Fitting a nanobody to a curlin sheet

A beta-sheet face poses an awkward chemical problem. Greasy, aromatic and charged side chains stand side by side, so a binder has to cover the nonpolar ones without stranding their polar neighbours. The target here is curlin from Gammaproteobacteria, and the binder is a nanobody of 112 residues. Every structure and outcome below comes from prediction, not from measured binding.

The target sequence, possibly a single domain of the protein: MKYLNPVLLIMSLLGLPALAQDLASLSELGQGNELELVQRGEGNQAHLWQLGSDNELQLSQSGNDNQIRLMQQGQQQQLRLDQVGDNNWVDAVQLGVGNSAEFYQAGIGNQIWLWQQGMDNQAWISQSGYDNRARAVQLGDGNLASIEQNGSGLSATVIQTGANQQVRVVQTN

The starting nanobody: EVQLVESGGGLVQAGGSLRLSCVASGITLSDNLLAWYRQPPGNERDWVATIYLDVTYYADSVKGRFTVSRDNAKNTLYLQMNSLEPEDTATYYCWDFFHNIWGQGTLVTVSS

Structure prediction before any mutation:
Amino acid sequence: MKYLNPVLLIMSLLGLPALAQDLASLSELGQGNELELVQRGEGNQAHLWQLGSDNELQLSQSGNDNQIRLMQQGQQQQLRLDQVGDNNWVDAVQLGVGNSAEFYQAGIGNQIWLWQQGMDNQAWISQSGYDNRARAVQLGDGNLASIEQNGSGLSATVIQTGANQQVRVVQTN
Amino acid sequence: EVQLVESGGGLVQAGGSLRLSCVASGITLSDNLLAWYRQPPGNERDWVATIYLDVTYYADSVKGRFTVSRDNAKNTLYLQMNSLEPEDTATYYCWDFFHNIWGQGTLVTVSS
């Protein structure tokens, strides 16, 4: 019988009062999953699930009240994320084999939703500014999505339901 | 308040059928990414099915036996489960991904 082993990870708390702490949780099942998480600032939260084998997360949160919820289920999936600023939010699910994602958020209130389901889907999402929203849904194999938002209140949704489709979105205001 | 409420679980003999419902309140399910997950006793929560814009995906273990559908007028997500097997025994959850709302679950027990 296998079961989830939640682990609370607290980073960079030497000599600090226990007020407005960053929080992280990991539920892991399987073999060879890797996690690197760095949290700097206050109130940052990361809720992580790695279910399967050889999945990799490389995450950095710098600032305040940034939030991450990431679920990897399957094998050989990669996600890298760098959050800089306040109240930035990422929700992502990778289901399958070899899906990869790279996210960058700089600013305040930016939001990313990613759902990758299948094999070898790739997503790059970069947000700079205020209250930008990006949604990417990749259902299939080998799809590539790139979303770049520089500004305020920008909204983009990319939907790929097939194979080897490529989309690039650039929004600036 | 936003809620998802599952129902329709119960005890069924192997080979039988059940239909699960997930009723949403406080949000509209149309154009949302919705998924069914299940948690077998003593095990991890495991993906069952996804529906988005009428595109559906199923875990290999349930393909051909389970069908996910949505009735927008009733704001309800369904999971039709046919040809049930003892390994389908689990608590079944619906999930609205974009709003990050899980239901409380409904227990399905399949006896051999």

Numbering runs sequentially along each chain and follows no antibody scheme. The nanobody meets the curlin strands with all three CDR loops and part of its framework. Each trial edits the nanobody and is compared with the parent, the best design up to that point.

1. What does Y52N do in CDR2? It scores far below the parent. The tyrosine lies against the target's V137 and I159, while the asparagine version cannot be placed on the target with confidence. A short, polar amide is probably a poor cover for these branched hydrocarbons, though there is no reliable structure to confirm it.

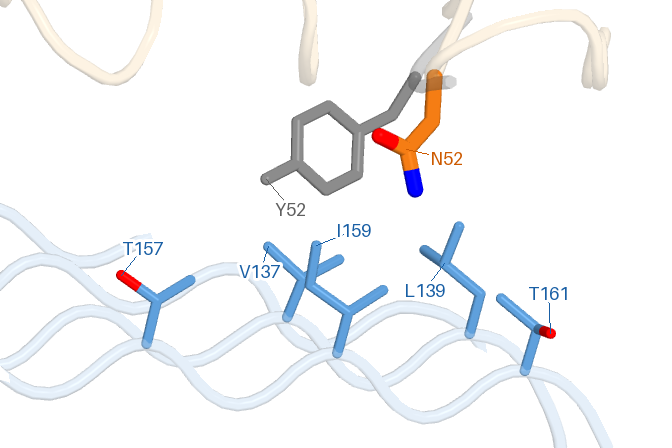
Y52N near the target's V137 and I159, with the old side chain in gray, the new one in orange and target residues in blue. These views use one predicted model apiece and draw its polar contacts as dashes; the text counts only contacts that most of the models share.

2. How does Y57D, also in CDR2, compare? It ranks about level, and the parent stays. Tyrosine touches the target's Q117 and L139 and hydrogen bonds to the backbone of L139 and G140. Aspartate gives up L139 and G140 but keeps touching Q117 and forms a hydrogen bond to it, which may offset the loss.

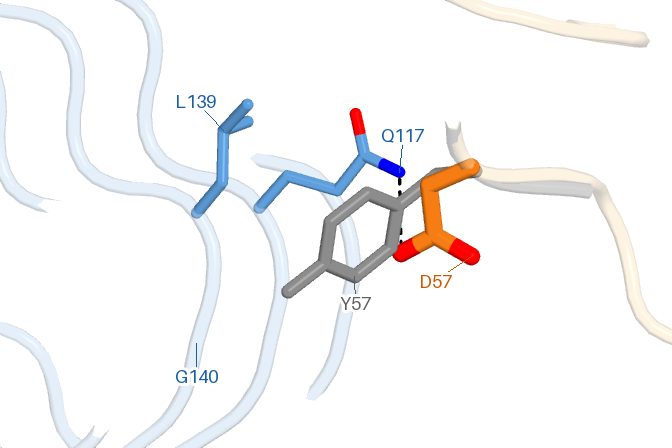
Y57D with the target's Q117, L139 and G140.

3. What happens when CDR2 takes T50I? The modelled interaction gets much weaker. Threonine rests against the target's W115 and hydrogen bonds to Q117, but with isoleucine no dependable binding pose emerges. Isoleucine is larger and has no hydroxyl, so crowding, the missing hydrogen bond or both could be responsible.

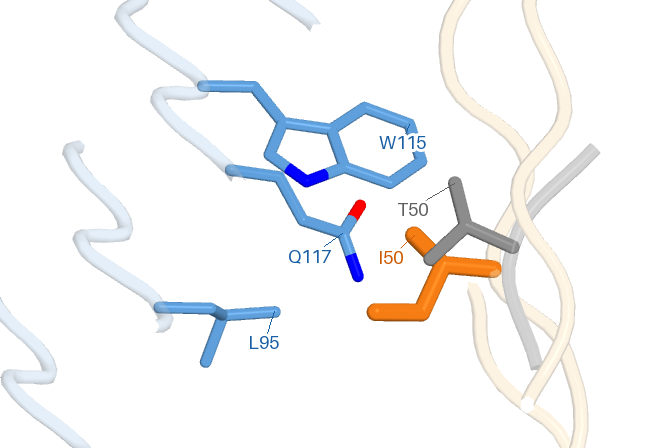
T50I beside the target's W115 and Q117.

4. Where does L33A, in CDR1, leave the design? It ranks far worse. Leucine reaches the target's W115 and V137, and with alanine the prediction no longer settles on a trustworthy complex. A lone methyl group is probably too short to fill the space against these nonpolar side chains.

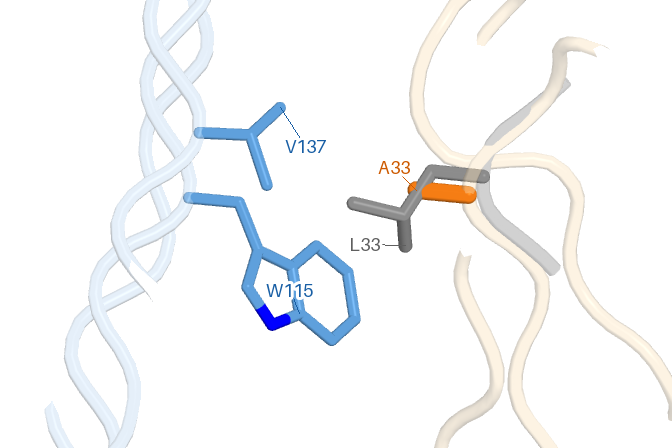
L33A with the target's W115 and V137.

5. And L33V at the same position? The score is essentially unchanged, so leucine stays. Valine still touches the target's W115 and V137, suggesting that a smaller branched side chain can do the job. Elsewhere, hydrogen bonds from the binder's Y57 to the target's L139 backbone and from the binder's N100 to the target's R69 disappear, at no evident net cost.

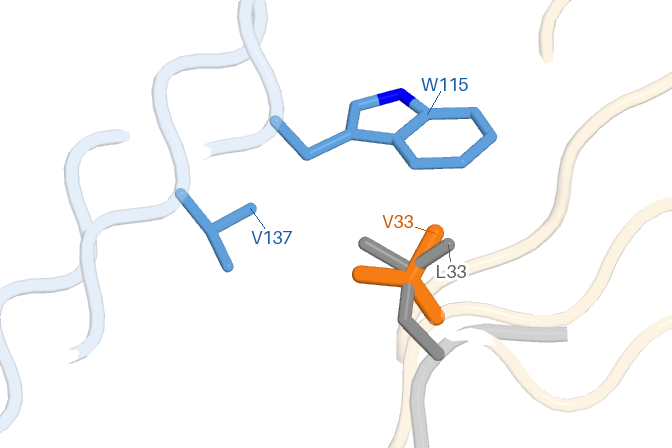
L33V with the target's W115 and V137.

6. How does Y57R fare in CDR2? It scores far above the parent and becomes the new one. Like tyrosine, arginine lies along the target's Q117 and L139 and hydrogen bonds to the L139 backbone, though the bond to G140 is gone. Its long, flexible chain and donor-rich tip may suit a spot that offers both a leucine and accessible backbone. Still, it gains no new partner, so the contacts do not explain the size of the improvement.

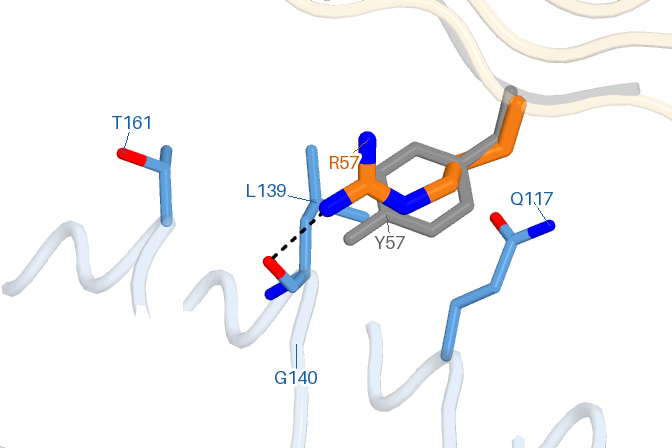
Y57R with the target's Q117, L139 and G140.

7. With R57 in place, what does N100W do in CDR3? The predicted interaction gets stronger, and this edit is carried forward too. Asparagine hydrogen bonds to the target's R69, whereas tryptophan trades that bond for contact with R69, M71 and D91. The binder's W95 and W102 also come into contact with M71. The gain plausibly comes from enclosing the methionine, whose flexible, sulfur-containing chain pairs well with aromatic rings.

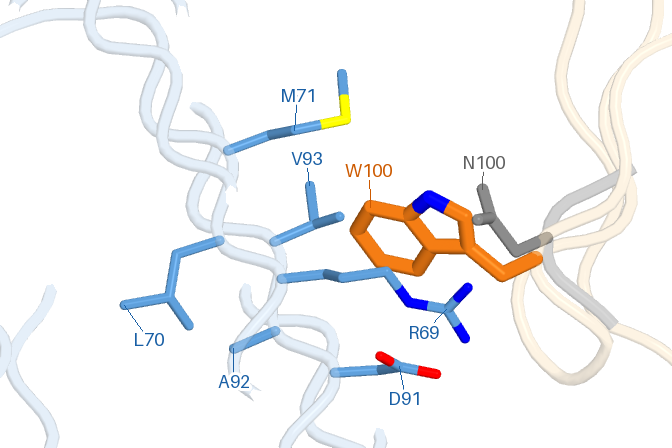
N100W with the target's R69, M71 and D91.

8. What is the effect of F97I in CDR3? The design falls far below the parent, which now holds R57 and W100. Phenylalanine spans the target's D91, A92, V93, W113, L114 and W115, but isoleucine keeps only V93 and W115. The binder's Y37 and W100 also lose the target's M71, and its D46 loses a hydrogen bond to the target's Q73. Both side chains are hydrophobic, so the ring's reach and flat shape seem to be what matters.

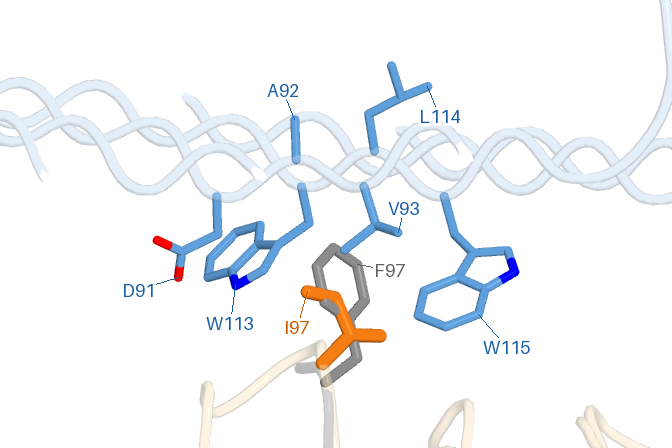
F97I among the target's D91, A92, V93, W113, L114 and W115.

9. Next door, how does F98L rank? Worse than the parent. Leucine preserves the phenylalanine's contacts with the target's W113 and R135, along with the backbone hydrogen bond to W113. Farther away, the binder's D46 loses its bond to Q73 and its W102 leaves M71. A flat ring may sit better against tryptophan and arginine, but the local partners alone do not account for the drop.

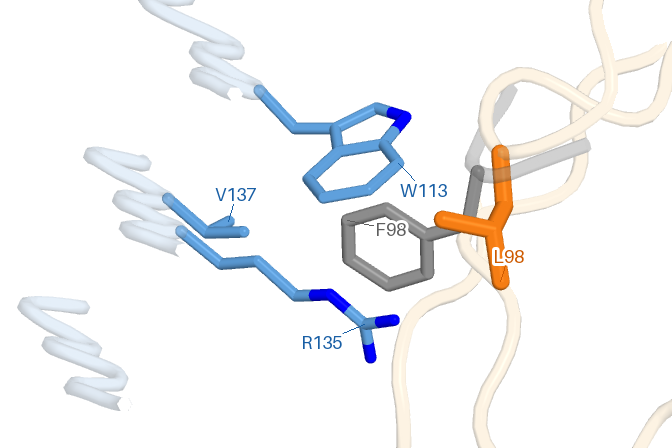
F98L beside the target's W113 and R135.

10. What about F98A? This also scores below the parent. Alanine only grazes the target's W113, losing both R135 and the backbone hydrogen bond. The binder's W100 picks up the target's W49, but its Y37 and W102 leave M71 and its D46 no longer bonds to Q73. Removing the ring seems to let the interface shift, and the new contact does not compensate.

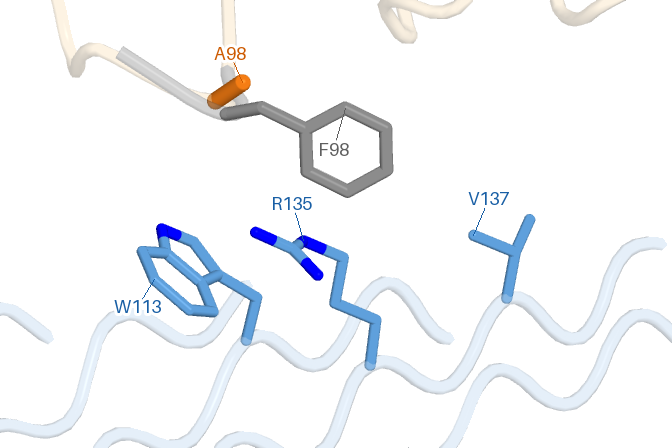
F98A beside the target's W113 and R135.

11. How does F98Y compare with the parent? The modelled interaction gets weaker. Tyrosine keeps the contacts with the target's W113 and R135 and the backbone hydrogen bond, so these offer no explanation. The added hydroxyl may be awkward to accommodate. Aromatic character alone is evidently not enough, since phenylalanine outranks tyrosine as well as leucine and alanine.

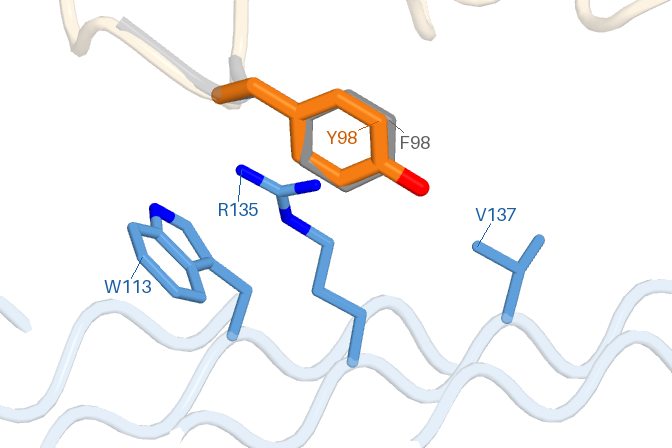
F98Y beside the target's W113 and R135.

12. Back at position 97, what comes of F97L? It ranks far worse. Of the broad target patch under the phenylalanine, leucine retains only W115. The surroundings rearrange: the binder's Y37 takes over from D46 in bonding to the target's Q73, its W100 reaches A92, and its W95 and W102 lose M71. As with isoleucine, an aliphatic chain appears unable to stand in for the ring.

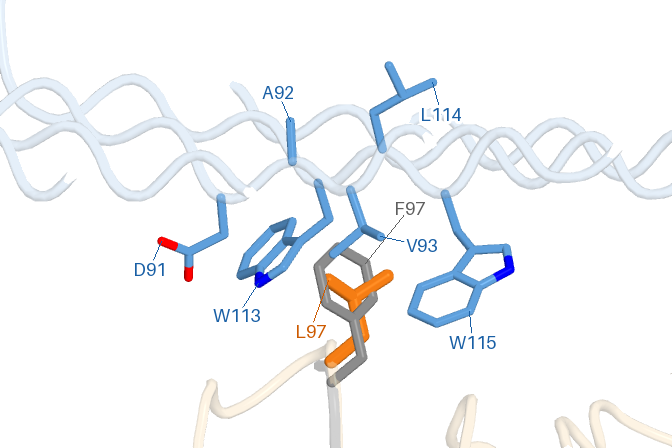
F97L among the target's V93, W113 and W115.

13. What does L33F do in CDR1? It scores below the parent. Phenylalanine touches the target's W115 and V137 just as leucine does, but the binder's T50 loses W115 and its W102 loses M71. The larger ring may push its neighbours out of place. Together with the alanine and valine results, this suggests a space suited to a medium-sized side chain.

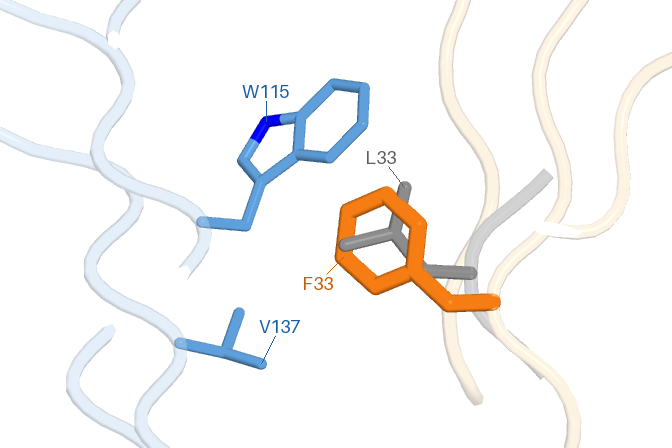
L33F with the target's W115 and V137.

14. Where does Y52K land in CDR2? It ranks worse than the parent. Lysine keeps the tyrosine's contact with the target's I159 but loses V137, and the binder's W102 slips off M71. Its hydrocarbon stem may supply some of the cover that asparagine lacks, yet neither seems to match a broad ring on this nonpolar patch.

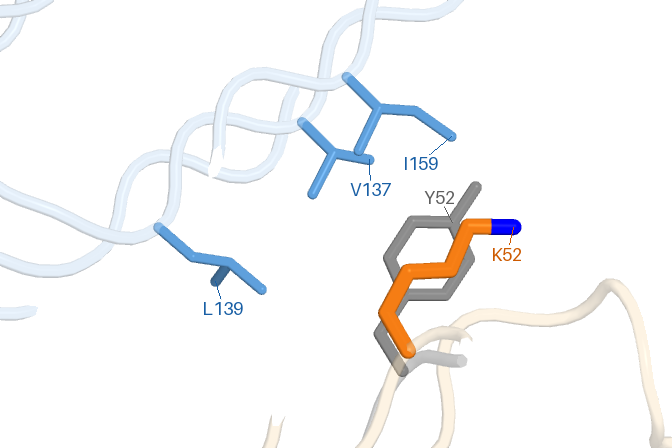
Y52K near the target's V137 and I159.

15. What does L53F change in CDR2? The score stays about the same, and the parent is kept. Leucine only brushes the target's I159, while phenylalanine makes fuller contact with it. The extra contact brings no clear benefit, perhaps because it lies at the margin of the interface.

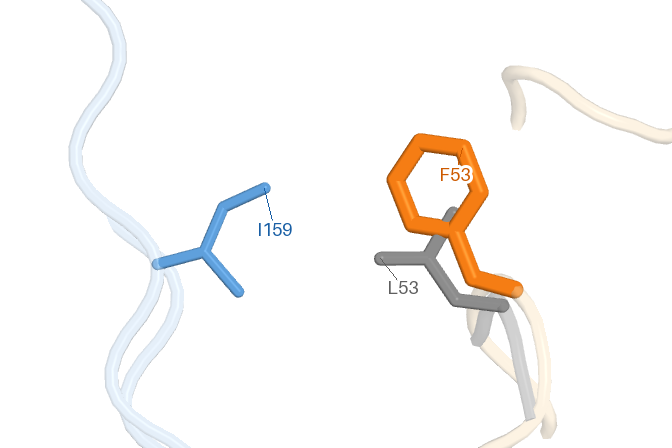
L53F beside the target's I159.

The best design overall carries Y57R and N100W, ranks far better than the start and has a confidently predicted interface.

Its sequence: EVQLVESGGGLVQAGGSLRLSCVASGITLSDNLLAWYRQPPGNERDWVATIYLDVTRYADSVKGRFTVSRDNAKNTLYLQMNSLEPEDTATYYCWDFFHWIWGQGTLVTVSS

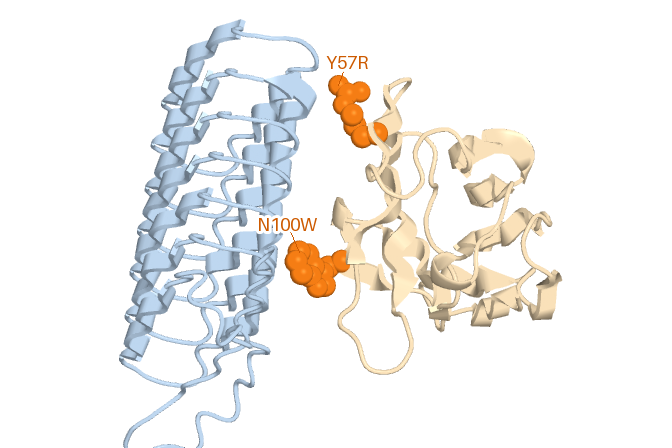
The final complex, with the target in pale blue, the binder in pale orange and the side chains changed by Y57R and N100W as orange spheres.

So what does this target want? The predictions favor a nonpolar centre of closely matched shapes around the target's V93, W113, W115 and V137. On the binder, that means phenylalanine at 97 to span the strands and at 98 to meet W113 and R135. Position 33 suits a medium aliphatic residue such as leucine or valine, and position 52 suits tyrosine over the target's V137 and I159.

Where the surface is more mixed, the predictions favor a small, hydrogen-bonding threonine at binder position 50 and arginine at 57, both beside the target's Q117. Tryptophan is favored at 100, joining the binder's Y37, W95 and W102 around the target's M71. The binder's D46, W47 and V55 also meet the target, but no trial tests them.

The predictions argue against replacing the ring at 97 with an aliphatic chain, putting leucine, alanine or tyrosine at 98, or using asparagine or lysine at 52. They also disfavor alanine or phenylalanine at 33 and isoleucine at 50. On this sheet, added bulk or hydrophobicity seems to help only where the shape fits.